# Reviewing a minibinder interface with ribosomal protein bL21

A lone arginine stands among the mostly hydrophobic strand and loop residues that form this site on large ribosomal subunit protein bL21 from Clostridium perfringens. The binder is a 93-residue helical minibinder.

Target sequence: MYAVLTTGGKQYRVQEGDVLFVEKLNAEVDSTVELTEVLAVAKDGEIKVGAPVVEGAKVVAKVLAQGKAKKVVVFKYKRKKDYRRKNGHRQPYTKIVIEKIEA

Starting binder: SIYLDELQQLADGADEEGKVFIKAVMKLVRESKRAMEEAESEDEIFRVYQILMSKIDILSMFFSPGVADLVRKSKRIARKMYRDLMREFRHHQ

Backbone model:
């Protein structure tokens, strides 16, 4: 069984047992979160797509870690002088494991 | 309906993954066609069309990149349906 969920403005295709990195969630490590913005569910060879969400569907996940992505440094040649150097930004993320898809 | 027949032709020429994708698209198109036919305004018909396009994109997330051509062709069929039903609505105004 798979689901498409949205959180932090991004979409993720998930199944139970998946470990993924999502936009930061305000939850403590080892806590459980319920993600209710489920856009679609694939179950038993059938696919239900929400309008916009699949009512009664939720994804239960456990928070494994809170972190920040590594810095990304991109060198790009330009015809004019480079703009000022960007500060080292590290995108906050939450590492989760999908424990259950309820649909 | 001619739209479901066109989708069936796409499915007939597709591999098994593509057949599963198109079968799901046919459900979405059937639902949207009914909603457009029951609509009471042009804005409602257009909104149903926009939602259908979004649903096809969301649906495609369950499939490999190999269905990308079927996604494009399915959207073309759905767009044709939208134009035909909008024309019919305007004719009966």
């Amino acid at each position: 069984m798979y689901a498409v969920l949205t959180t932090g403005g991004k979409q993720y295709r998930v199944q139970e047992g998946d470990v993924l990195f999502v936009e930061k969630l305000n939850a403590e490590v080892d806590s459980t979160v319920e993600l209710t913005e489920v856009l679609a569910v694939a179950k038993d060879g059938e696919i239900k797509v929400g309008a916009p969400v699949v009512e009664g569907a939720k994804v239960v996940a456990k928070v494994l870690a809170q972190g920040k992505a590594k810095k990304v440094v991109v060198f790009k040649y330009k015809r004019k002088k480079d703009y000022r150097r960007k500060n080292g930004h590290r995108q906050p993320y939450t590492k989760i494991v999908i424990e259950k898809i309820e649909a | 309906s001619i739209y479901l027949d066109e989708l069936q032709q796409l499915a007939d020429g597709a591999d098994e993954e593509g057949k599963v994708f198109i079968k799901a698209v046919m459900k979405l198109v059937r639902e949207s066609k009914r909603a457009m036919e029951e609509a009471e305004s042009e804005d409602e018909i257009f909104r149903v069309y926009q939602i259908l396009m979004s649903k096809i994109d969301i649906l495609s997330m369950f499939f490999s990149p190999g269905v990308a051509d079927l996604v494009r062709k399915s959207k073309r069929i759905a767009r044709k349906m939208y134009r035909d039903l909008m024309r019919e609505f305007r004719h009966h105004q």

All structures and changes in binding described here are predictions, and none has been measured.

At the start, the binder's helix 3 presents K55, I58, L59, M61 and F62 to the target, joined by L28 from helix 2 and F63 from a loop. Each variant makes one swap in the current lead, the best design so far, and is compared with it. Swaps are always in the binder.

## Helix 3 against the target's V4

Per the model, M61Y probably impairs recognition of the target severely. The methionine rests against the target's V4 and Q11, whereas the tyrosine variant cannot be placed reliably. A rigid ring may not fit where a flexible chain does, though there is no dependable structure to confirm this.

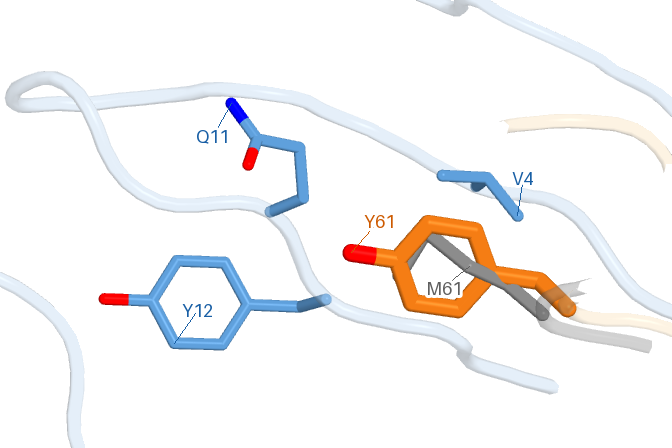
M61Y beside the target's V4, Q11 and Y12, with the old side chain gray, the new one orange and target residues blue. Only one of the repeated predictions is pictured each time, with dashes for its possible hydrogen bonds; a bond that most other predictions lack is treated as absent in the text.

If I58K is introduced, binding is predicted to weaken. The isoleucine sits against the target's V4 and L39, and with lysine the binder's position becomes uncertain. Burying a charge between hydrophobic side chains is a likely cost, and I58 stays.

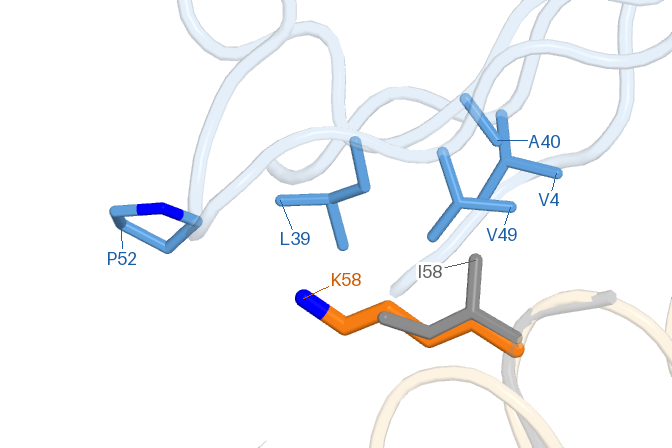
I58K, laid onto the earlier design's pose, with the target's V4, L39, A40, V49 and P52.

## Helix 2 beside the target's E46

The K27G variant's predicted affinity seems about the same as the current lead's. The lysine only grazes the target's E46, and glycine makes no lasting contact, so there is apparently little to lose. The swap is not kept.

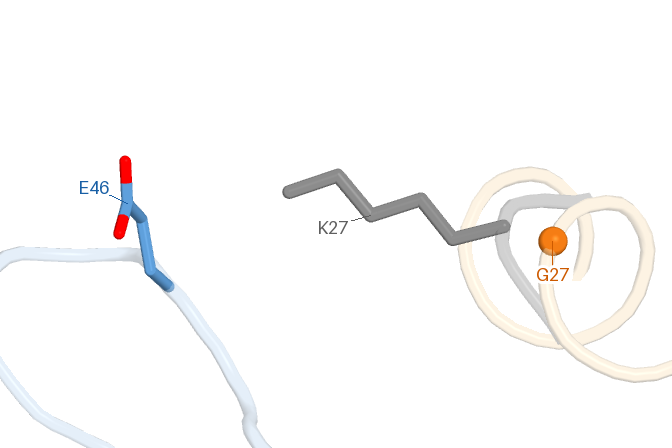
K27G beside the target's E46.

## Helix 3 over the target's L39, V4 and Q11

According to the model, I58V probably enhances recognition, and this variant becomes the current lead. Valine meets the target's V4 and L39 just as isoleucine does, so the contacts alone do not explain the gain. It keeps the branch at the beta carbon and is one carbon smaller, which may let the helix settle more comfortably.

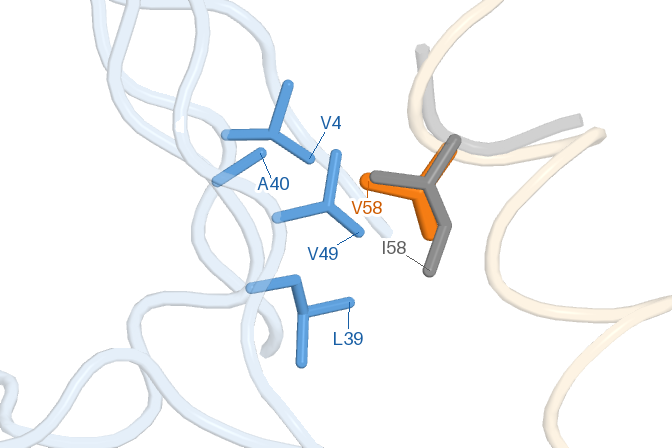
I58V with the target's V4, L39, A40 and V49.

With M61Q in the binder, binding is expected to weaken. In the current lead, methionine lies against the target's V4, Q11 and Y12 and has a backbone hydrogen bond to R13. Glutamine retains V4 and that bond, and hydrogen-bonds to Q11, but loses Y12. The new polar interaction seems not to repay the lost packing.

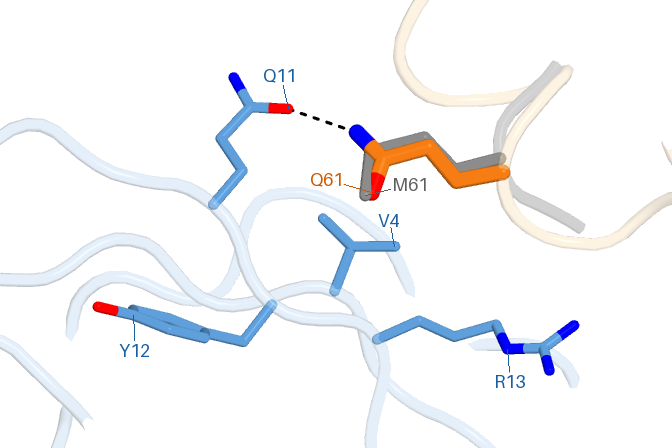
M61Q with the target's V4, Q11, Y12 and R13.

## Around the target's I47

The A24N variant's computed affinity is far higher than the current lead's, and the swap is carried forward. Alanine on helix 2 has no stable contact with the target, while asparagine reaches the target's I47. Although asparagine is polar, the modelled contact is packing, which suggests that its extra reach matters.

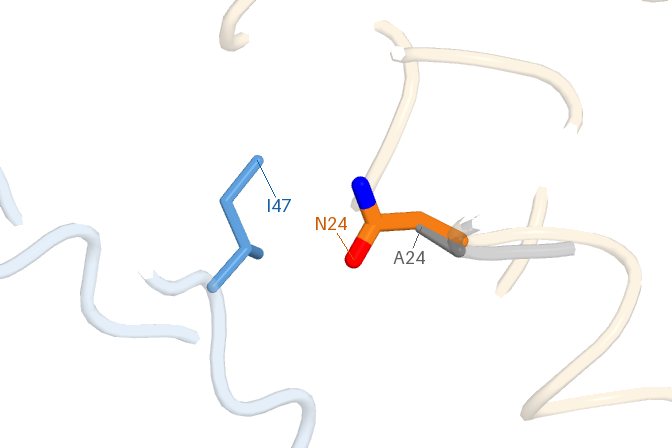
A24N beside the target's I47.

The model indicates that F63D probably impairs recognition greatly. The phenylalanine, in the loop after helix 3, leans on the target's I47, whereas aspartate merely brushes the target's R13. The binder's N24 and L28 also lose their respective contacts with the target's I47 and V49, so the ring may help hold helix 2 against the site.

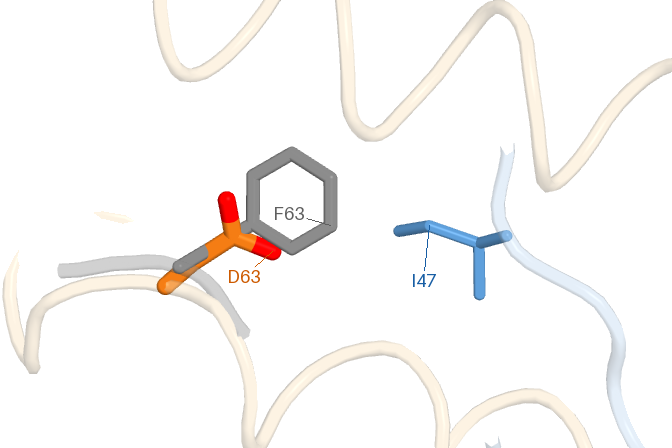
F63D beside the target's I47.

If F62W is introduced, predicted binding weakens sharply. This helix 3 phenylalanine nestles among the target's Y2, A3, V4, R13, A40, V41, A42 and I47. The tryptophan variant finds no trustworthy placement, perhaps because its larger ring system overfills the space.

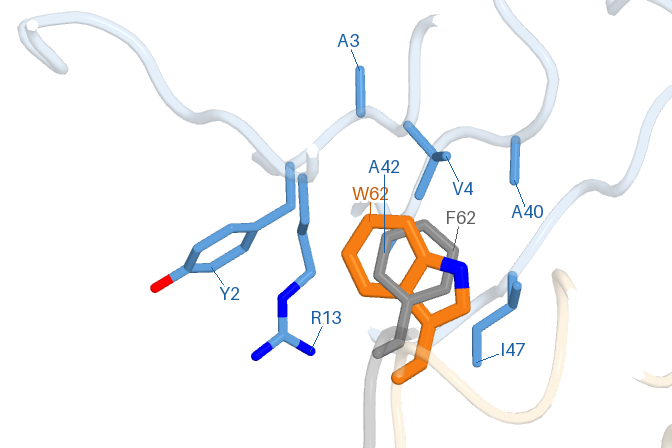
F62W among the target's Y2, A3, V4, R13, A40, A42 and I47.

The F62D variant's modelled affinity appears far lower than the current lead's. The phenylalanine's broad packing gives way to an uncertain binding arrangement. Aspartate probably leaves this mostly nonpolar pocket underfilled and pays a penalty for shedding water. F62 stays.

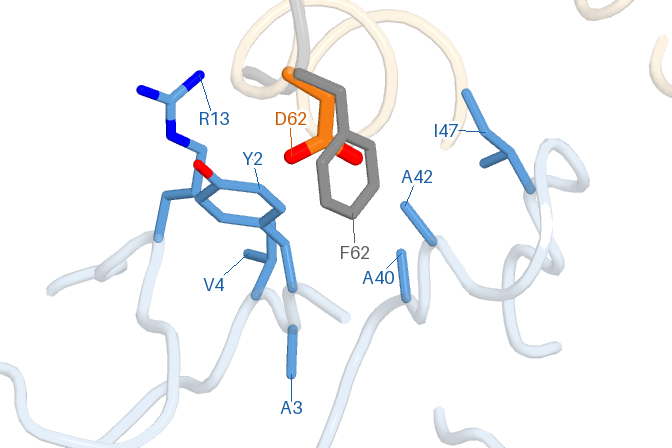
F62D, laid onto the earlier design's pose, with the target's Y2, A3, V4, R13, A40, A42 and I47.

## Helix 3 along the target's strands and the G50 to P52 loop

Per the model, M61R probably does great harm to recognition. Arginine preserves the contact with the target's V4 and the backbone hydrogen bond to R13, but gives up methionine's packing against Q11 and Y12. A positive charge near the target's R13 may add to the cost.

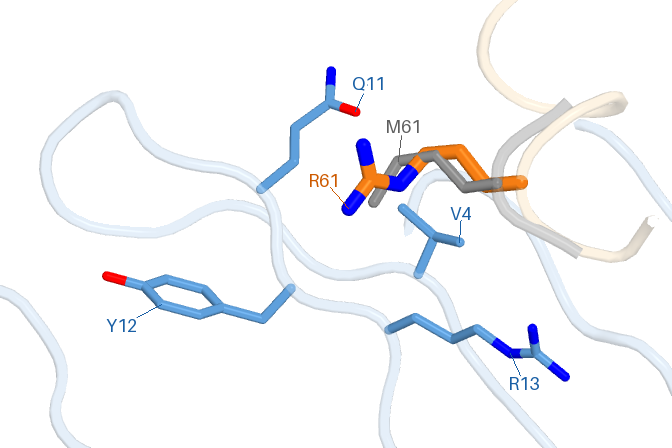
M61R with the target's V4, Q11, Y12 and R13.

With V58L in place, binding is expected to weaken greatly. Valine touches the target's V4 and L39, while leucine keeps L39 and trades V4 for V49. Leucine and isoleucine are the same size, so shape is the likelier cause: both beta-branched residues tried here engage V4, and leucine does not.

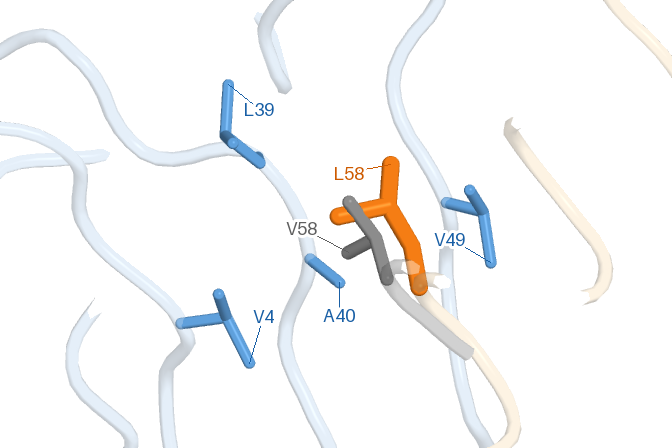
V58L with the target's V4, L39, A40 and V49.

The I51L variant's predicted affinity appears higher, making it the current lead. Isoleucine at this earlier point on helix 3 has no persistent contact, but leucine lies against the target's A51 and P52. Moving the branch farther from the backbone plausibly brings nonpolar surface within reach of that loop.

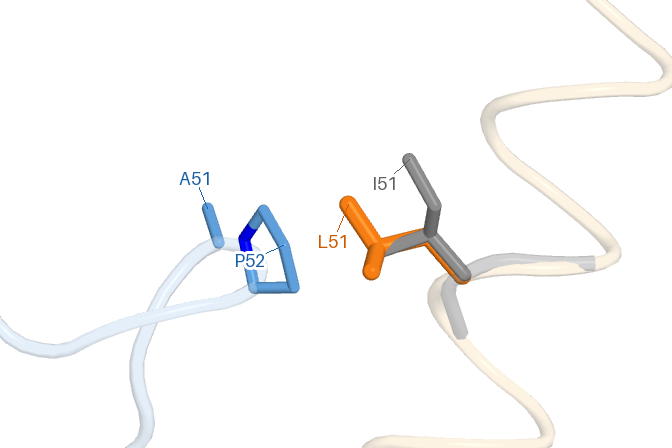
I51L beside the target's A51 and P52.

In the model, M61W probably impairs recognition severely. Tryptophan keeps the target's V4 and Q11 and the backbone hydrogen bond to R13, but its packing shifts from Y12 to R13. Taken with the tyrosine, glutamine and arginine variants, this suggests a need for a slim, flexible, nonpolar chain that reaches Y12.

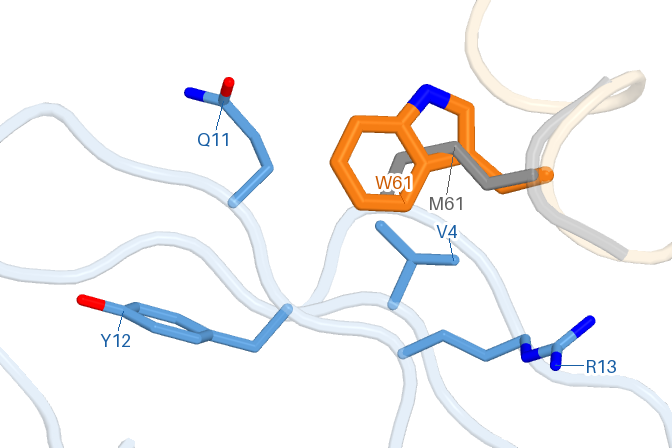
M61W with the target's V4, Q11, Y12 and R13.

If K55Q is introduced, binding is predicted to improve, and the swap joins the current lead. Lysine rests on the target's V49 and A51. Glutamine keeps V49, gives up A51 and forms a hydrogen bond to the backbone of the target's G50. A neutral amide seems well suited to a loop whose polar groups all belong to the main chain.

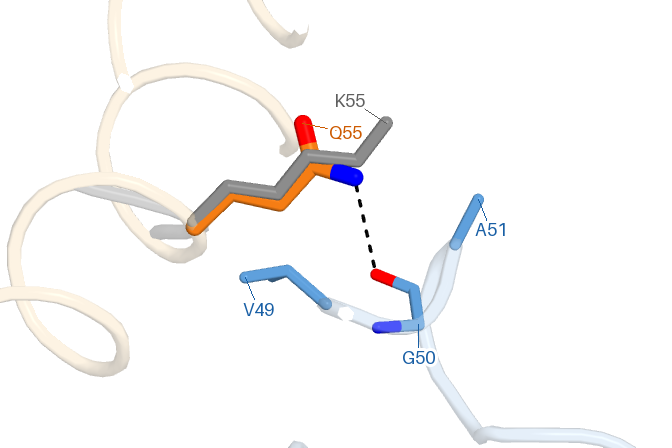
K55Q with the target's V49, G50 and A51.

Per the model, F62W, now tried with L51 and Q55 present, probably again impairs recognition greatly. This time tryptophan sits in the pocket and keeps most of phenylalanine's partners, with a backbone hydrogen bond to the target's R13 replacing the packing there. However, the binder's N24 loses the target's I47, suggesting that the larger ring fits only by disturbing its surroundings.

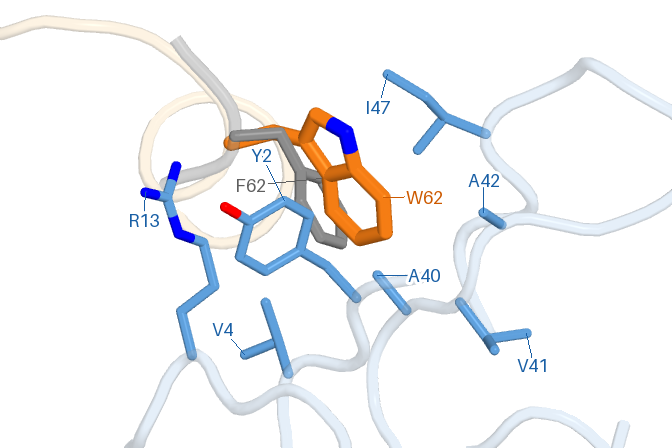
F62W among the target's Y2, V4, R13, A40, V41, A42 and I47.

With Q50E in the binder, predicted binding stays about the same. Neither glutamine nor glutamate at this helix 3 position holds a contact with the target, which probably explains why the added charge matters little. The current lead keeps Q50.

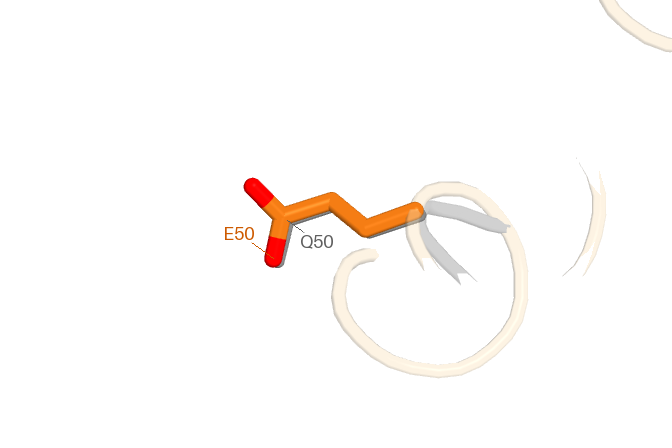
Q50E, with no target residue close enough to be drawn.

## The whole interface

The best design overall carries A24N, I51L, K55Q and I58V. It is predicted to bind far better than the starting design, and its interface is modelled with confidence.

Final binder: SIYLDELQQLADGADEEGKVFIKNVMKLVRESKRAMEEAESEDEIFRVYQLLMSQIDVLSMFFSPGVADLVRKSKRIARKMYRDLMREFRHHQ

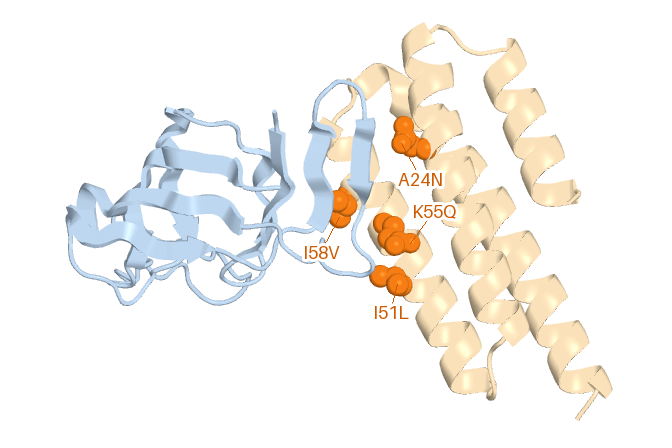
The final complex, with the target pale blue, the binder pale orange and the side chains that differ from the start as orange spheres.

The predictions favor a closely fitted hydrophobic center on the binder: phenylalanine at 62 against the target's strands, methionine at 61 across the target's V4, Q11 and Y12, and a small beta-branched valine at 58 against its V4 and L39. The binder's F63 covers the target's I47. Its L28 and L59, which no variant tests, both meet the target's V49.

Around that center, the predictions favor asparagine at 24 to reach the target's I47, leucine at 51 for the target's A51 and P52, and glutamine at 55 to bond with the backbone of the target's G50. Binder positions 27 and 50 tolerate the swaps tried, although K27 forms a salt bridge with the target's E46 in the final model, where its removal is untested. The predictions argue against charges at 58, 61, 62 or 63, leucine at 58, glutamine or bulky aromatics at 61, and a ring larger than phenylalanine's at 62.